# Nanobody designs against a Patescibacteria nucleoside 2-deoxyribosyltransferase

Target sequence: MLIYFCATTSQSQTYQQSYLEIIQTIEKLGHKVVYEPTEENTRQQQQTMSPTERQAYYRKFLQHINKCDMVIAEVSYPSSINIGYRISIALEKNKPVLALHAKDKASPFLDGNISDRFLYEEYSPSTLKKTIERALNFAEQHTDARFNFFISPRHINFLDFISRKRKIPKSVYLRELIERDKLANHDYNE

Starting nanobody, numbered sequentially along its chain: EVQLQASGGGLVQAGGSLRLSCAASGRIPGSTVIAWFRQAPGKEREFVTAILWDGLILSYTDSVKGRFTISRDNAKNTVYLEMNSLKPEDTAVYYCATLDDGLVSSNYKPEDFDYWGQGTQVTVSS

Predicted structure:
């Protein structure tokens, strides 16, 4: 897959090792990375762009979002408005998003987003690979066909409960159930 | 269009040090990859190291890890290659190149790069 990775330049010196570990983990899992810092160079350099140059810069961002299969963003508090904007555009374009934060750097606002395509996860050096692997599997499954059916209020109420308890989207819970039953059916061939 | 000027090569004895410079002209977006390549006599250009203009160091080829350091100077619009513990097998023409498509990698090929500076000769005597 092609992964769009974004992170704030205002914290790049503080988090340089973390950003590199994220990029390398994605590559080691067999995927390609487009990395775009959310604030290029300095604010002064951005302010010297002509209107045409600003439009070309924004168009390049949209091209990368449209081509990518998933967005991964480093959003450790405090983060930049440009990361939040890029996440919103990606979700509007139905791209899966993994937002990563370091320990004690979560934002309660982002944690409140229960979109089916949005994952908000704490990471550390020991958990990063597993977190990215789970998110990449989630993203690959989001290119699947839409399937709709009627569901009873009793089942919806349980989905609401278990989704809140486990802090996962209802769709993730359902896919985990399907995967568990698939693995139990030894006569099924993929 | 970014123009590149590589400099700082020369003759040095094995175990010595050199610092190469790659001066860039014009505006450089933070997502621009600046890389060092080298070409020994009779061989193809090979990747040495790369840095993003925002300061993120991407990788070093295994043969230079721990001996070479890439860095950036914002004020001078310049990327440096600090070469220590030089060996005769480091003898080559060193080139800097840029790539501005946002794609990052731990291992680049010369074909991936859009713009190239002129080379600077590094000679390491035994």
């Amino acid at each position: 897959m092609l992964i769009y990775f974004c992170a704030t330049t205002s914290q790049s010196q503080t988090y340089q090792q973390s950003y590199l570990e994220i990029i390398q983990t994605i590559e080691k899992l067999g995927h390609k990375v487009v990395y775009e810092p959310t604030e290029e160079n300095t604010r002064q350099q951005q302010q010297t762009m002509s209107p045409t140059e600003r439009q070309a810069y924004y168009r390049k961002f949209l091209q990368h979002i449209n081509k990518c299969d998933m967005v991964i963003a480093e959003v450790s508090y405090p983060s930049s408005i440009n990361i939040g904007y890029r996440i919103s555009i990606a979700l509007e374009k139905n791209k899966p998003v993994l937002a990563l934060h370091a320990k004690d750097k979560a934002s309660p606002f982002l944690d409140g987003n229960i979109s089916d395509r949005f994952l908000y996860e704490e990471y550390s050096p020991s958990t990063l690979k597993k977190t990215i692997e789970r998110a990449l599997n989630f993203a690959e499954q989001h290119t699947d066909a839409r399937f709709n059916f009627f569901i009873s209020p009793r089942h919806i109420n349980f989905l609401d409960f278990i989704s809140r308890k486990r802090k996962i989207p209802k769709s993730v819970y359902l896919r985990e159930l399907i995967e568990r039953d698939k693995l139990a059916n030894h006569d099924y061939n993929e | 269009e970014v123009q590149l000027q590589a400099s700082g090569g020369g003759l040095v004895q094995a175990g010595g040090s050199l610092r190469l410079s790659c001066a860039a002209s014009g505006r450089i977006p933070g997502s621009t990859v600046i890389a060092w390549f080298r070409q020994a006599p009779g061989k193809e250009r090979e990747f040495v190291t790369a840095i993003l203009w925002d300061g993120l160091i991407l990788s070093y080829t295994d043969s230079v890890k721990g001996r070479f350091t890439i860095s950036r100077d914002n004020a001078k619009n310049t990327v440096y290659l600090e070469m220590n513990s030089l060996k005769p097998e480091d003898t080559a023409v060193y080139y800097c190149a840029t790539l501005d498509d946002g794609l990052v990698s731990s291992n680049y090929k010369p074909e991936d790069f859009d713009y190239w500076g002129q080379g600077t000769q590094v000679t390491v005597s035994s």

All structures and binding changes described here were computed by a prediction model, and none was measured.

## Design 1: R27K/P29A/G55I/D100N

R27K/P29A/G55I/D100N loosened the nanobody's predicted hold relative to the reference, the best design so far and here the starting one. In CDR1, R27 had hydrogen-bonded to target T48 and rested against M49, while P29 had no stable partner. The backbones of G55 in CDR2 and D100 in CDR3 had bonded to target Q16 and K60, respectively. The variant could not be placed reliably, so no single replacement could be blamed.

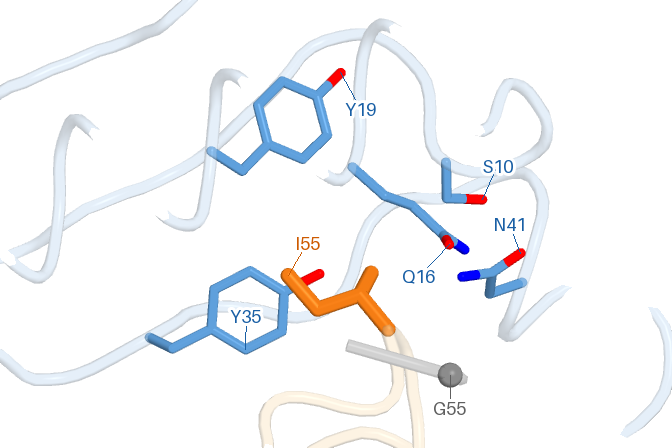
G55I near target Q16, Y19 and Y35, with the old side chain gray, the new one orange and target residues blue. The close-ups each come from a single predicted structure, whose polar contacts are dashed; some don't hold up in repeat predictions, and the text doesn't count them.

## Design 2: P29V/G30S/D101G/S106P

Predicted affinity fell sharply with P29V/G30S/D101G/S106P. The two CDR1 residues had offered little, G30 only grazing target P37 and E40. In CDR3, the backbones of D101 and S106 had bonded to target H64 and E27. Proline has no amide hydrogen to donate and glycine loosens a loop, so either might have undermined those bonds, but the model gave no dependable pose to check.

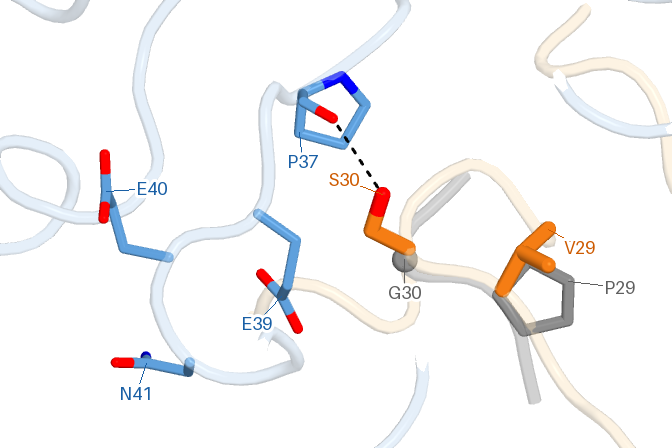
G30S and P29V near target P37, E39, E40 and N41.

## Design 3: P29R/G30D/G102Y/L103Y

The P29R/G30D/G102Y/L103Y variant was dropped, with much weaker predicted binding. It put two charges into CDR1 and two rings into CDR3, where G102 had paired backbone to backbone with target Y35 and L103 had brushed target L2 and residues 32–34. The tyrosines may have crowded this approach to the target's strand, although the variant's position was too uncertain to tell.

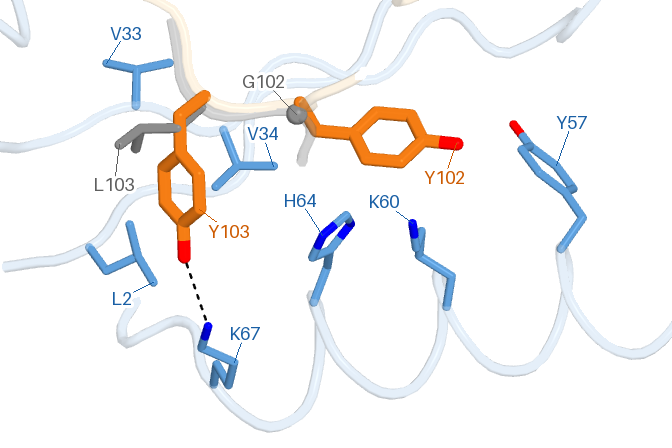
G102Y and L103Y near target V33, V34, K60 and H64.

## Design 4: R27T/I28T/D54G/L56W

R27T/I28T/D54G/L56W left the modelled hold far looser than the reference's. I28 had no regular contact, but the others did: R27 with target T48 and M49, L56 with Q16, and D54 through a hydrogen bond to Y35 and packing against P37. Glycine could not supply the aspartate's side-chain interactions, and tryptophan needed more room than leucine. With no trustworthy complex, these remained possible causes only.

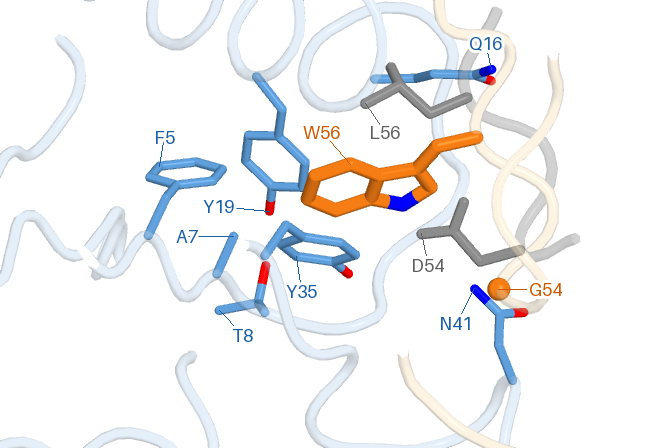
L56W and D54G near target Q16, Y19, Y35 and N41.

## Design 5: S31L/I57N

Computed affinity decreased steeply after S31L/I57N. S31 in CDR1 had only skimmed target Y35, P37 and K60, and I57 in CDR2 had lain at the edge of Q16 and L20. The variant found no convincing placement, and such light contacts did not explain so large a loss.

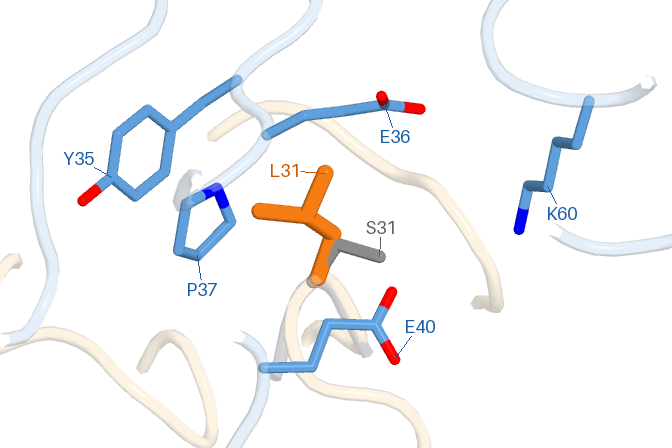
S31L near target Y35, P37 and K60, with the variant laid onto the earlier design's pose.

## Design 6: F113L

The F113L variant was predicted to bind better and became the reference. Neither side chain at this CDR3 position made lasting contact with the target, so any effect was presumably indirect, perhaps through how the loop sat on the nanobody. In the new model, the backbones of I28 and G30 bonded to target Q45.

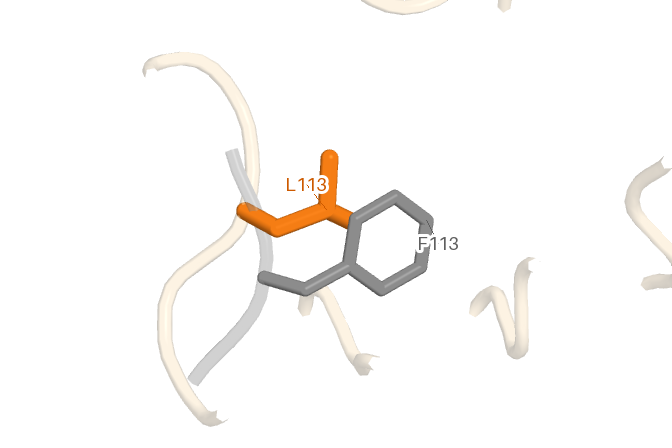
F113L, with no target residue close enough to be drawn.

## Design 7: I28F/G30F/D101E/G102L

I28F/G30F/D101E/G102L weakened the predicted grip. F30 settled against target M49 and Y57, L102 against Y35, and the unchanged W53 against Q45. However, backbone hydrogen bonds disappeared at all four replaced positions: from 28 and 30 to target Q45, from 101 to H64 and from 102 to Y35. The added packing apparently did not make up for them.

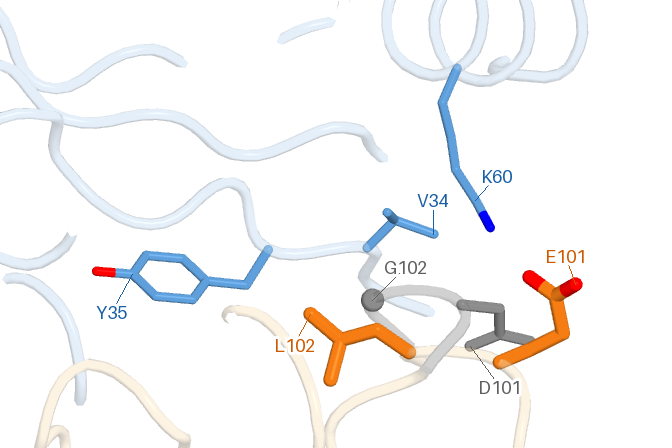
G102L and D101E near target V34, Y35 and K60.

## Design 8: S106T

Predicted affinity was essentially maintained with S106T. Like the serine, threonine bonded to target E27 through both backbone and hydroxyl. It also pressed against target Q24 and E27, without evident benefit, and the reference stayed unchanged.

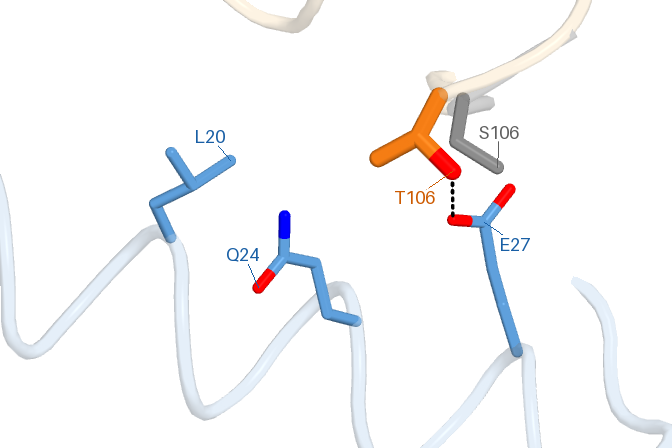
S106T near target L20, Q24 and E27.

## Design 9: P29F/S106T

The P29F/S106T variant was kept as the new reference, with stronger predicted binding. Proline had hardly reached target Q45, whereas F29 lay against M49 and Y57, a sulfur-containing and an aromatic side chain well suited to a phenyl ring. T106 preserved the bonds to target E27. Since S106T alone had been neutral, the gain most likely came from P29F.

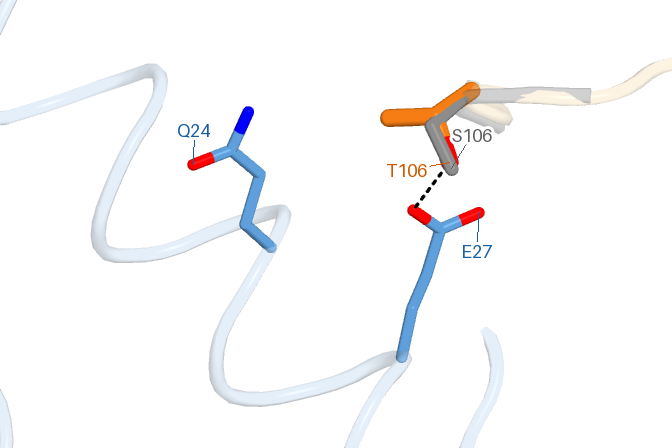
S106T near target Q24 and E27.

## Design 10: F29M

F29M left the computed hold about as it was. Methionine covered target M49 and Y57 as phenylalanine had, and also reached Q45. This suggested that the patch needed hydrophobic bulk more than a ring. The reference retained F29.

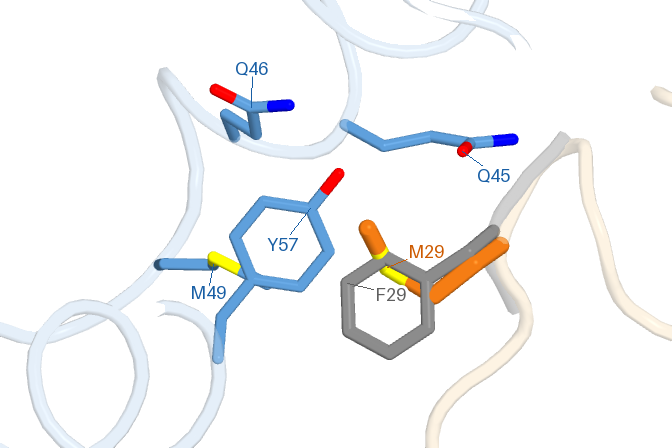
F29M near target Q45, M49 and Y57.

## Design 11: V104F

Expected affinity dropped heavily with V104F. This CDR3 valine had nestled among target I23, V33 and Y35 while pairing its backbone with V33. With phenylalanine, the model no longer settled on a binding position. As the only change, the ring was probably too large for a site where side-chain fit and strand pairing went together.

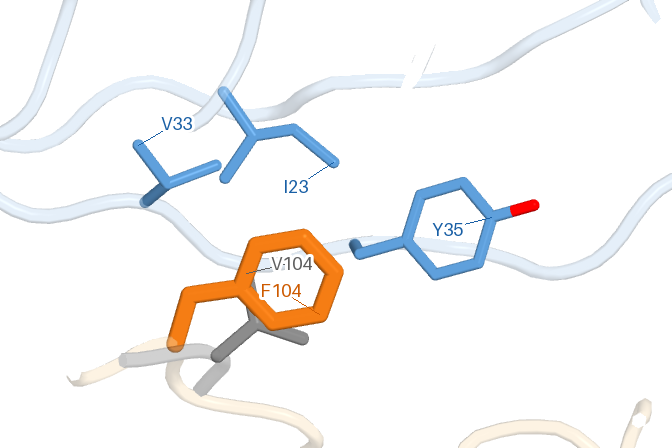
V104F near target I23, V33 and Y35.

## Design 12: F29S/G30S/G102F/L103F

The F29S/G30S/G102F/L103F variant was set aside, its predicted binding weaker. S29 gave up target M49 and Y57, and S30 lost the backbone bond to Q45. CDR3 accommodated its rings: F103 leaned on target K32 as leucine had, and F102 contacted V34, E36, K60 and H64, with a backbone bond to Y35 that this reference lacked. The CDR1 losses therefore seemed the likelier cause, though they were not tested separately.

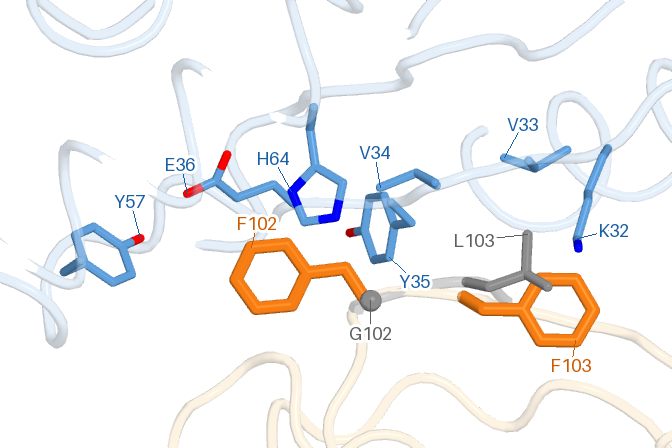
G102F and L103F near target K32, V34, Y35, E36 and H64.

## Design 13: D54S/T106D

D54S/T106D made the predicted hold much looser. S54 touched target P37 but did not keep the aspartate's hydrogen bond to Y35. D106 put a negative charge beside target E27, where threonine had made hydrogen bonds. Nearby, S105 lost its own bond to E27, and L103 left target K32. Both the missing bonds and the repulsion could have contributed.

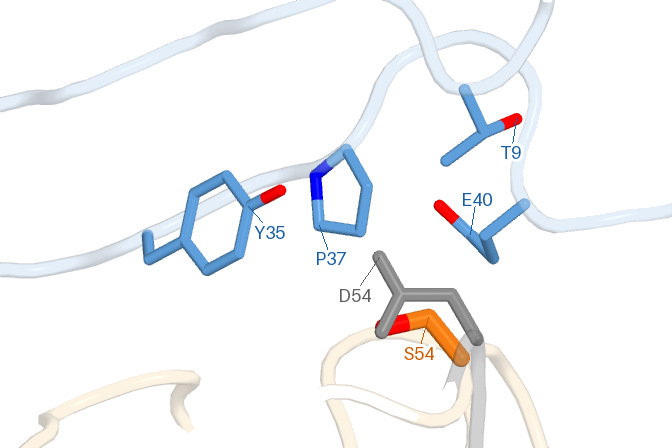
D54S near target T9, Y35, P37 and E40.

## Design 14: F29L/G30P/W53Y/L56V

Modelled affinity held roughly steady through F29L/G30P/W53Y/L56V. L29 still covered target M49 and Y57, while P30 traded the backbone bond to Q45 for packing against T42 and Q45. In CDR2, where tryptophan had scarcely met the target, Y53 lay along P37, N41 and T42 and bonded to Q45 and the N41 backbone. V56 kept target Q16 and added L20. Binder T32 and D54 gained contacts too, yet the richer interface brought no clear advantage, and the reference stood.

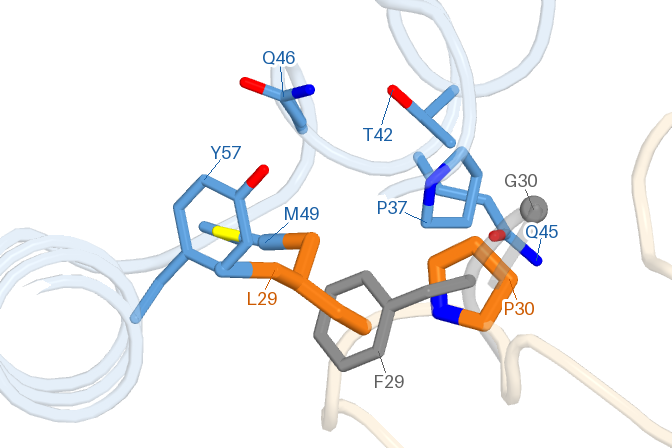
F29L and G30P near target T42, Q45, M49 and Y57.

## Design 15: S105E

The S105E variant was predicted to bind less well and was discarded. The serine's hydrogen bond to target E27 gave way to two carboxylates in close proximity, and L103 again lost target K32. This single replacement supported the inference from design 13 that an acid was unwelcome beside E27.

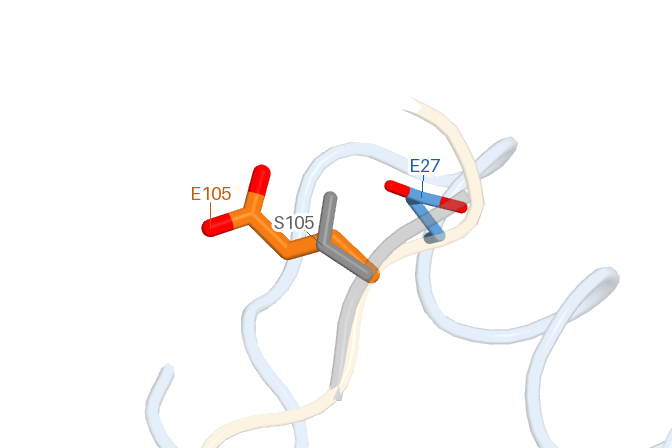
S105E near target E27.

## Design 16: G30L/S31V/L99G/L103V

G30L/S31V/L99G/L103V tightened the predicted hold and became the reference. The backbone at position 30 switched partners from target Q45 to K60. V31 lost the serine's contact with target P37, V103 gave up K32 and only grazed V33 and V34, and position 99 had no stable contact before or after. S105 also lost its bond to target E27.

The gains appeared at unchanged residues: F29 reached target E53, and D54 packed against Y35 and bonded to the T38 backbone. The loops seemed to have reseated, an effect that could not be assigned to any one replacement.

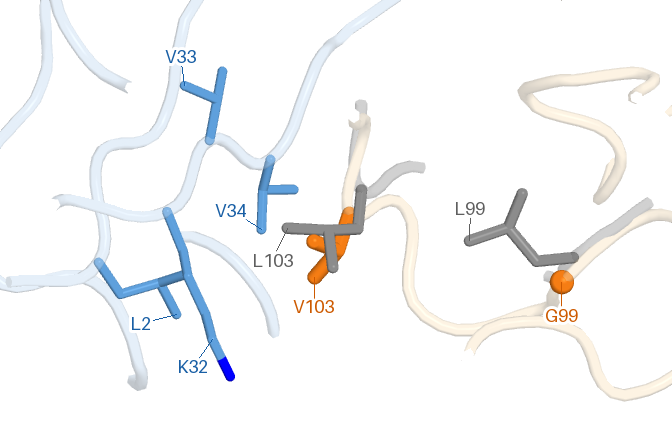
L103V and L99G near target L2, K32, V33 and V34.

## The overall best design

Design 16 was the best of the run, carrying P29F/G30L/S31V/L99G/L103V/S106T/F113L. It was predicted to bind far better than the starting nanobody, with moderate confidence in the interface.

Final sequence: EVQLQASGGGLVQAGGSLRLSCAASGRIFLVTVIAWFRQAPGKEREFVTAILWDGLILSYTDSVKGRFTISRDNAKNTVYLEMNSLKPEDTAVYYCATGDDGVVSTNYKPEDLDYWGQGTQVTVSS

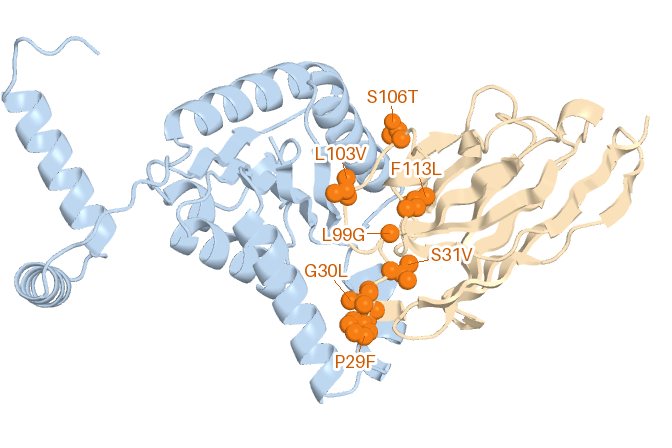
The whole final complex, with the target pale blue, the binder pale orange and side chains that differ from the start as orange spheres.

## What this target wants from a binder

The predictions favored a CDR3 running along the target's strand, with the backbones of G102 and V104 paired to target Y35 and V33, and that of D101 bonded to H64. Position 104 suited compact valine among target I23, V33 and Y35. At 106, serine or threonine provided a hydroxyl for target E27.

In CDR1, they favored a sizeable hydrophobic residue at 29 against target M49 and Y57: phenylalanine, with methionine comparable and leucine tolerated alongside other changes. In CDR2, the best model had L52 against target Y35, L56 against Q16, and D54 bonded to Y35 and T38. Framework residues added hydrogen bonds, R72 to target N41, and N74 and N77 to Q45. Away from the interface, leucine was preferred to phenylalanine at 113.

The predictions argued most clearly against a bulky ring at 104 and an acid beside target E27. Removing D54 or shrinking residue 29 to serine also looked unfavorable, though both were tried only in combination. Extra contacts alone did not reliably improve predicted binding, particularly when several backbone hydrogen bonds were given up for them.